# Side-chain swaps in a minibinder against a DNA-binding protein

The target is a DNA-binding protein, or possibly one domain of it.

Target sequence: MHDADKDEIDLRCPQIVADNAAKGLELRKQFGRGGTEVGVARATELKSREKLAPSTIRRMVSYFARHEVDKRGKNYGNGKNPSAGYIAWLLWGGDEGRAWAIELKKKIGNAPDI

Starting binder sequence: MSEEEKEEEKKRRKLERLKAFFEEKEKSSPKKSKYSYSQIVARLESAKSIAQLFRYAEEYAEQFGDPDGAEKAFNQ

Predicted complex (target, then binder):
Amino acid sequence: MHDADKDEIDLRCPQIVADNAAKGLELRKQFGRGGTEVGVARATELKSREKLAPSTIRRMVSYFARHEVDKRGKNYGNGKNPSAGYIAWLLWGGDEGRAWAIELKKKIGNAPDI
Amino acid sequence: MSEEEKEEEKKRRKLERLKAFFEEKEKSSPKKSKYSYSQIVARLESAKSIAQLFRYAEEYAEQFGDPDGAEKAFNQ
Repeated sequence: MHDADKDEIDLRCPQIVADNAAKGLELRKQFGRGGTEVGVARATELKSREKLAPSTIRRMVSYFARHEVDKRGKNYGNGKNPSAGYIAWLLWGGDEGRAWAIELKKKIGNAPDI
Repeated sequence: MSEEEKEEEKKRRKLERLKAFFEEKEKSSPKKSKYSYSQIVARLESAKSIAQLFRYAEEYAEQFGDPDGAEKAFNQ
């Protein structure tokens, strides 16, 4: 059976993305670096798996594209001494969040939020 | 001051900055948005958390073609 409801877009992130956001918040608190207040707001809603808006998904894709160079930093991925860039990346959902947001953006297209 | 009171004060400061951002957008791009400044402010004021406040602002800023501007206002 194939109908339009099977193609509905779930705007709540996968649990792995929520876990990445939670880790980003924990690391930010622990090390006092990583991301801006926008990043904290984004991670808060991802961690809670809030229903996001299409505009938010588009912003996530833009974030990952702009900050991909930060993955080249010395302590990127170092859980014991994480770089500010790594923490910020996690706040926005990490690599899994990037993959999710890119796929979702393709499905959303240019649909307006409101 | 309790953590709840600190959070509310931070939300209030963010709200004021976002209101100024959208006021400027109305002046410079009066016909870009489907919603009036009053409608936008009412929605922003309804936000129950700082995160929700930003998500609402992000939605409107995209209609003005300037989501980066809303992000900058929120961060300041």

Every structure and binding outcome described here is a computational prediction, not a measurement.

## Candidate 1: Y35I+E62R

The starting binder is our first reference, the best design so far. Its loop residue Y35 rests against target I114. Its E62, on helix 3, touches target S55 and forms a salt bridge with target R58, but lies near the target's similarly charged D113.

The Y35I+E62R variant's predicted affinity sinks below that of the reference, so neither swap is kept. I35 has no lasting target contact, while R62 trades the old partners for target A53 and a salt bridge with D113. The binder also shifts: its K10 and K14 lose their salt bridges to target E37, and its acidic E7 approaches that glutamate. These costs probably outweigh the new charge pair and some added packing by binder I50 and A51.

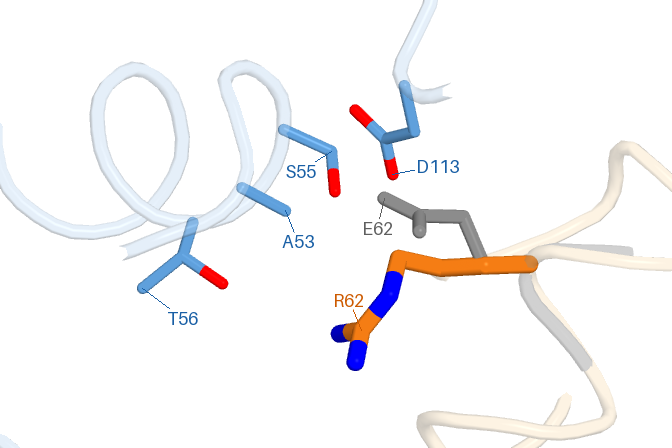
E62R, with the old binder laid onto the new pose, showing the old side chain in gray, the new one in orange, and target A53, S55, T56 and D113 in blue. Dashes in these pictures mark polar contacts in a single prediction; the text follows the consensus of the predictions, so the two can differ.

## Candidate 2: K34Q+R55H

Binder K34, in the loop, only grazes target I114. Binder R55, on helix 3, lies against target E45 and L52 and forms a salt bridge with E45.

Should K34Q+R55H be adopted, the target is predicted to be held far more weakly, so the reference stands. No reliable bound structure emerges. Histidine is shorter than arginine and mostly uncharged, making loss of the E45 bridge a likely cause, although K34Q may contribute.

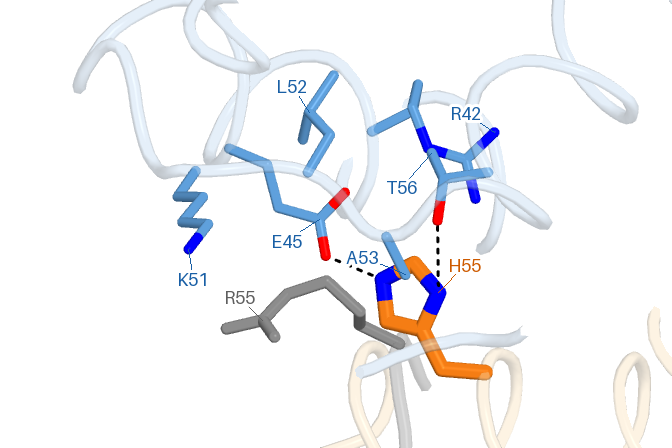
R55H with target R42, E45, K51, L52, A53 and T56.

## Candidate 3: Q52R

Binder Q52 sits on helix 3 at the edge of the interface, just brushing target E45.

The predicted consequence of Q52R is greatly weakened binding, and the swap is not kept. The variant cannot be placed on the target with confidence. An arginine near a glutamate looks favorable on paper, and the contacts do not explain the loss.

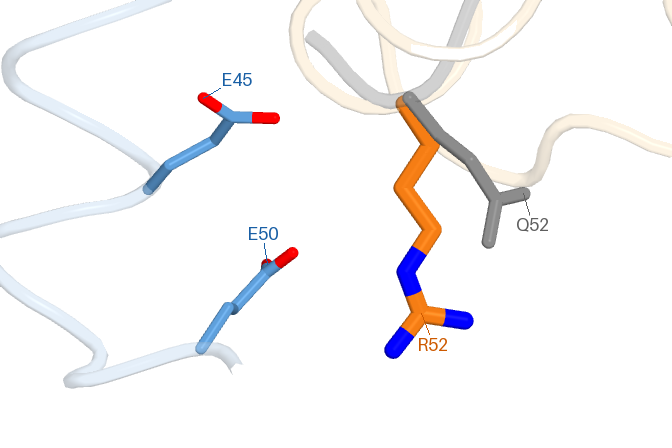
Q52R beside target E45 and E50.

## Candidate 4: R17K+S28T

Binder R17 and S28 both lie on helix 1, and neither touches the target consistently. One swap preserves a positive charge, the other a hydroxyl group.

With R17K+S28T, the binder ends up binding far better in the prediction, and this variant becomes the reference. K17 and T28 make no steady target contact either, so the interface offers no explanation. An indirect effect on the binder's fold is possible, and neither swap can be credited alone.

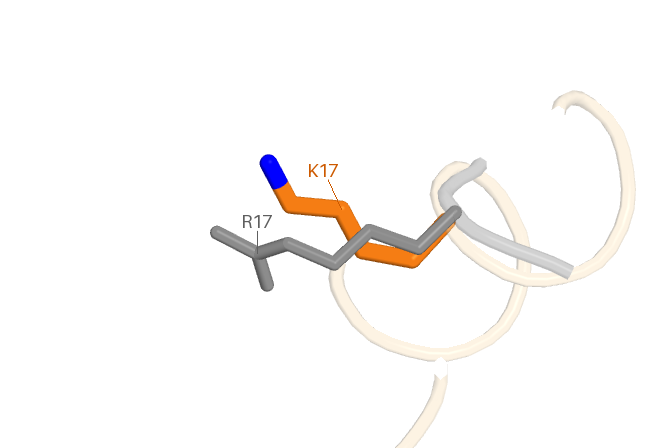
R17K, with no target residue near enough to be drawn.

## Candidate 5: R55E

In the new reference, binder R55 keeps its salt bridge to target E45 and lies along target L52 and A53.

The R55E variant is predicted to lose much of its affinity and is set aside. It has no convincing binding mode, probably because reversing the charge turns attraction to E45 into repulsion. Glutamate and the earlier histidine both lack arginine's long, positively charged side chain.

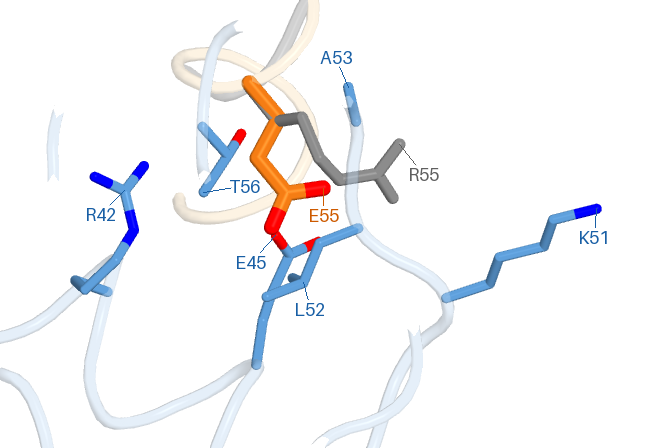
R55E laid onto the earlier design's pose, near target R42, E45, L52 and A53.

## Candidate 6: E58R+E59K

On helix 3, binder E58 forms a salt bridge with target R42, hydrogen-bonds to target T56 and leans on target R59. Binder E59 touches target A53, D113 and I114, despite sharing the charge of D113.

Predicted binding deteriorates sharply after E58R+E59K, leaving the reference unchanged. The modelled complex is too uncertain to reveal new contacts. Lysine might suit target D113, but arginine at binder position 58 would face target R42 and R59. That repulsion is a plausible cause, though the swaps are not tested separately.

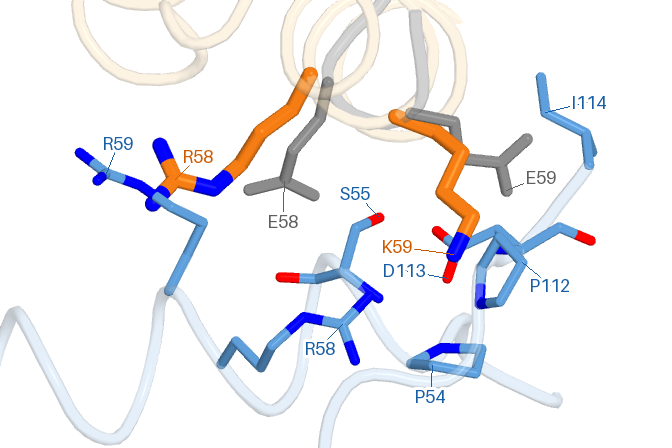
E58R+E59K laid onto the earlier design's pose, with target S55, R58, R59, D113 and I114.

## Candidate 7: Y35M+D68E

Binder Y35 contacts target I114 from the loop, and binder D68, on helix 4, forms a salt bridge with target R59.

The Y35M+D68E variant's computed affinity falls far below that of the reference, and both swaps are dropped. No dependable docking arrangement appears. Methionine removes a flat aromatic surface, while glutamate keeps the charge but extends it by one carbon. Either could disturb a close fit.

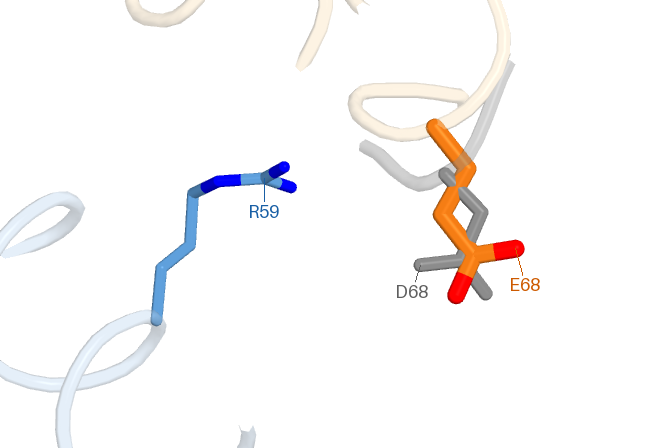
D68E next to target R59.

## Candidate 8: F74I

Binder F74, on helix 4, lays its ring across E37, V38 and A41 of a target helix.

Should F74I be adopted, the target is expected to be held far more weakly, so phenylalanine stays. The variant's position on the target is unresolved. Isoleucine is also hydrophobic, but it is smaller and branches near the backbone, so it probably cannot cover the same patch.

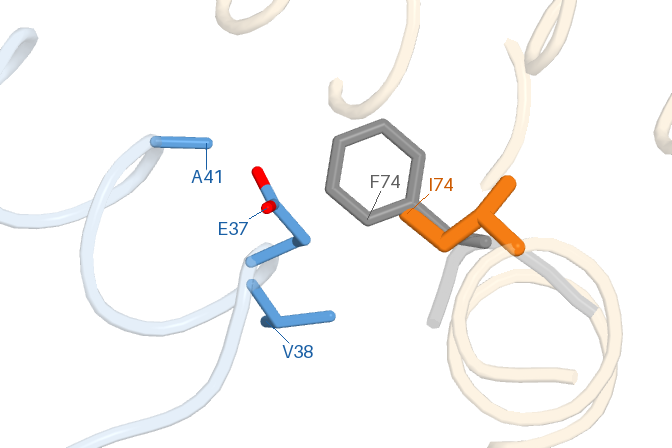
F74I with target E37, V38 and A41.

## Candidate 9: Q63E+E71D

Binder Q63, on helix 3, hydrogen-bonds to the backbone of target I114. Binder E71, on helix 4, touches target V38 and forms a salt bridge with target R59.

The computed consequence of Q63E+E71D is much weaker binding, and the pair is discarded. There is no trustworthy complex to inspect. Q63E removes a hydrogen-bond donor and adds negative charge near the acidic end of the target chain, while E71D shortens the reach toward R59. Either or both may be responsible.

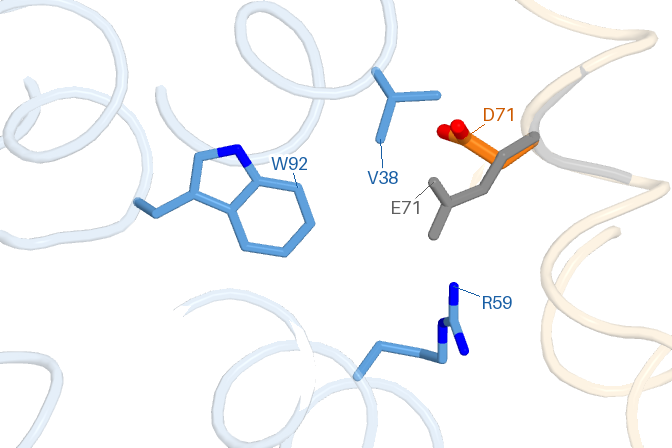
E71D laid onto the earlier design's pose, with target V38, R59 and W92.

## Candidate 10: K17R+P67Y

K17R restores the starting residue at a helix 1 position with no regular target contact. Binder P67, on helix 4, sits against target R59.

With K17R+P67Y, the binder is predicted to end up binding about as well as before, so the reference retains K17 and P67. Y67 still touches target R59 and adds a hydrogen bond to the backbone of target S55. Both swaps may be neutral, or a gain from one may cancel a loss from the other. The result therefore does not establish that S28T alone accounts for candidate 4.

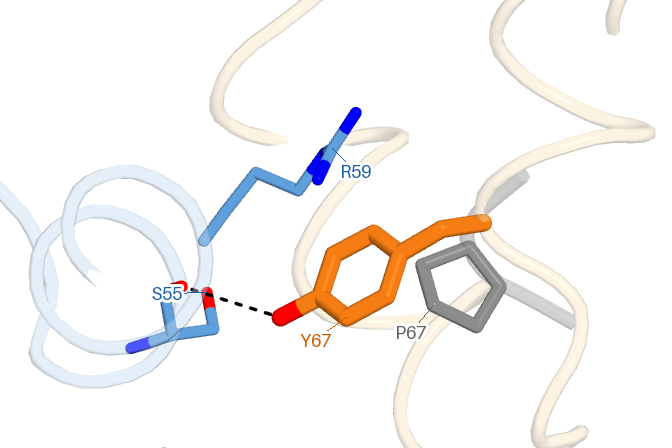
P67Y beside target S55 and R59.

## Candidate 11: E58Y+N75F

Binder E58 engages target R42, T56 and R59 from helix 3. Binder N75, on helix 4, hydrogen-bonds to target T36 and to the backbone of target E37 and V38.

The E58Y+N75F variant loses a great deal of predicted affinity and is not carried forward. It finds no well-defined place on the target. Tyrosine cannot replace the salt bridge to R42, and a phenylalanine side chain cannot make asparagine's hydrogen bonds. Both rings probably suit these polar sites poorly, though their separate costs are unknown.

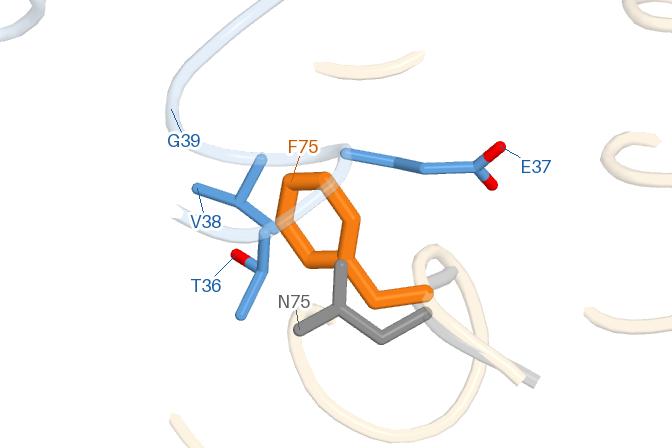
N75F laid onto the earlier design's pose, with target T36, E37, V38 and G39.

## Candidate 12: E71D

This swap now comes alone. Binder E71 reaches from helix 4 to touch target V38 and pair with target R59.

Modelled binding deteriorates severely after E71D, so glutamate stays. The bound arrangement is again uncertain. Because the charge is unchanged, the likely problem is length: aspartate may fall short of R59 and offer less surface to V38. This swap could account for candidate 9 by itself, which leaves the effect of Q63E open.

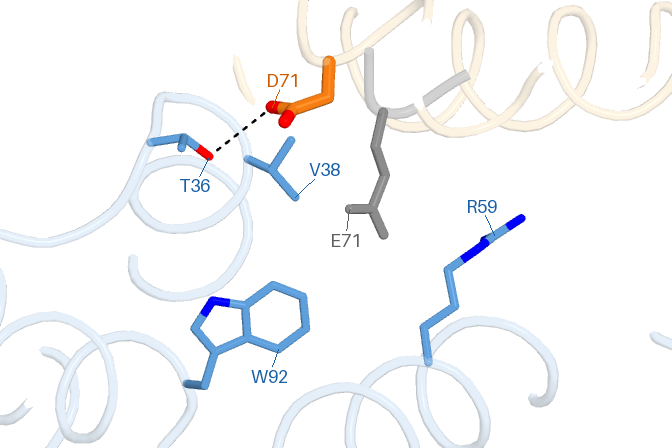
E71D with target T36, V38, R59 and W92.

## Candidate 13: E59M+K72E

Binder E59, on helix 3, lies against target A53, I114 and the acidic D113. Binder K72, on helix 4, has no persistent target partner.

The E59M+K72E variant's expected affinity drops far below that of the reference, and neither swap is retained. No credible complex is obtained. Removing a like charge near D113 seems attractive, but methionine may fit less well, or K72E may upset the binder's own charge balance near its D68 and E71.

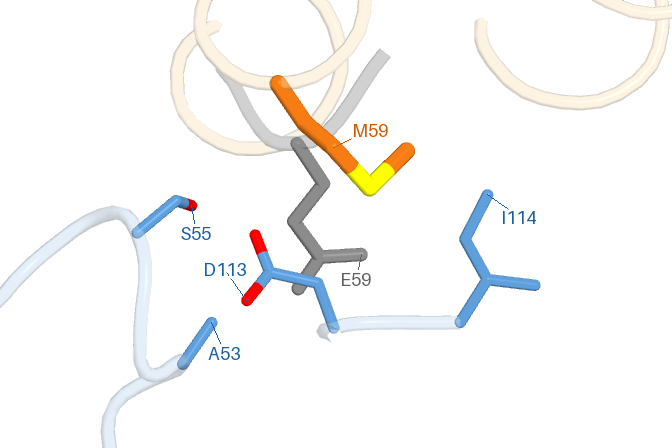
E59M with target A53, S55, D113 and I114.

## Candidate 14: Q52R

The swap from candidate 3 is now made in the reference carrying R17K+S28T. Binder Q52, on helix 3, still makes only glancing contact with target E45.

With Q52R adopted, the target is predicted to be held more tightly, and this variant becomes the reference. R52 lightly touches target E45 and E50, so loose attraction to these acids may help. Yet the same swap fares far worse in the starting binder, a difference the contacts do not explain. Its effect appears to depend on the helix 1 swaps.

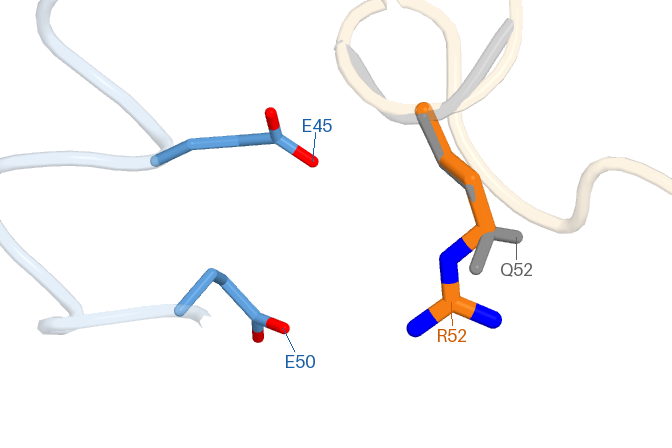
Q52R near target E45 and E50.

## Candidate 15: D68W

Binder D68, on helix 4, pairs its negative charge with target R59.

The modelled consequence of D68W is heavily weakened binding, so aspartate remains. The variant has no clear bound orientation. Tryptophan removes the charge and adds considerable bulk. Together with candidate 7, this suggests that a small acid fits best, although D68E is never tested alone.

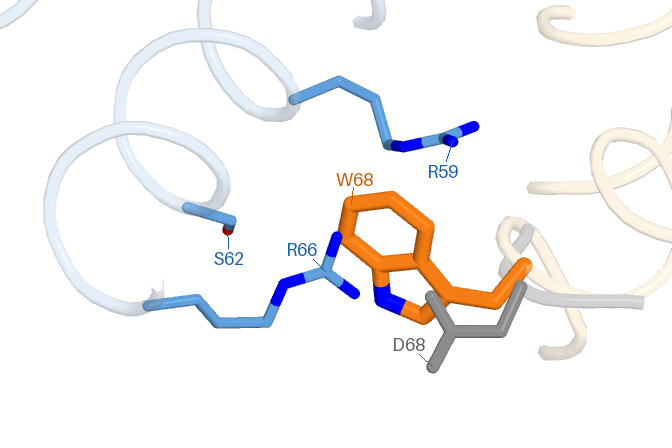
D68W with target R59, S62 and R66.

## Candidate 16: R43I

Binder R43, on helix 2, only just reaches target I114.

The R43I variant is computed to lose much of its affinity, and the reference is retained. Its placement on the target is unreliable, and so slight a contact hardly explains so large a loss. Arginine may support the binder's own fold or offset negative charge near the end of the target chain.

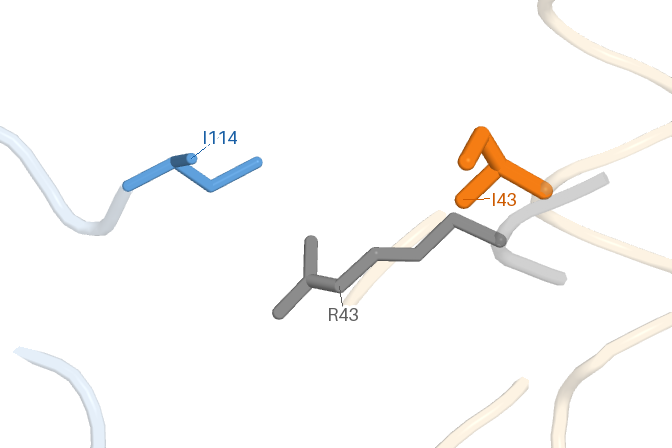
R43I beside target I114.

## The resulting design

The best design overall carries R17K+S28T+Q52R. It has a confidently modelled interface and is predicted to bind far better than the starting binder.

Final binder sequence: MSEEEKEEEKKRRKLEKLKAFFEEKEKTSPKKSKYSYSQIVARLESAKSIARLFRYAEEYAEQFGDPDGAEKAFNQ

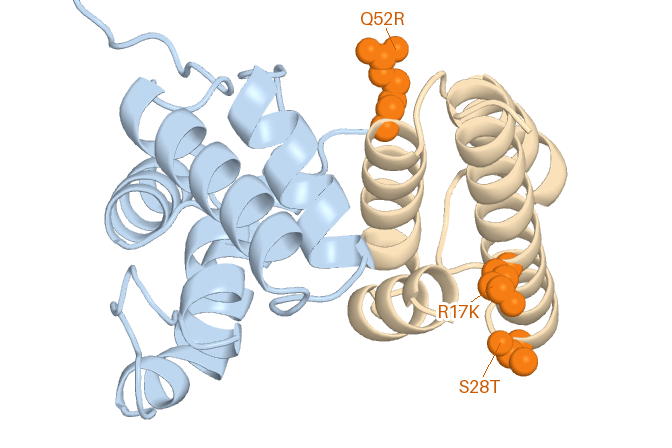
The whole final complex, with the target in pale blue, the binder in pale orange, and the side chains changed by R17K+S28T+Q52R as orange spheres.

## What this target wants from a binder

The predictions favor an interface carried by binder helices 3 and 4, with charges matched locally. On helix 3, position 55 wants a long, positive side chain for target E45. Glutamates at binder positions 58 and 62 complement target R42 and R58 respectively, though the evidence for both comes from paired swaps.

On helix 4, the predictions favor acids facing target R59: aspartate at binder position 68 and the longer glutamate at 71. Position 74 prefers phenylalanine's broad ring over target E37, V38 and A41, and binder N75 supplies hydrogen bonds alongside it. Around the edges, binder K10 and K14 pair with target E37, while binder K34, Y35, Y60 and Q63 gather around target I114.

The changes to avoid, by these predictions, are reversing or removing paired charges, shortening binder E71, shrinking binder F74 and putting bulky rings in place of polar contacts. Light contact is no guarantee that a position is free to change, as binder R43 shows. The predicted gains come from leaving the central contacts intact, with K17 and T28 together on helix 1 and, in that background, R52 at the rim near target E45 and E50.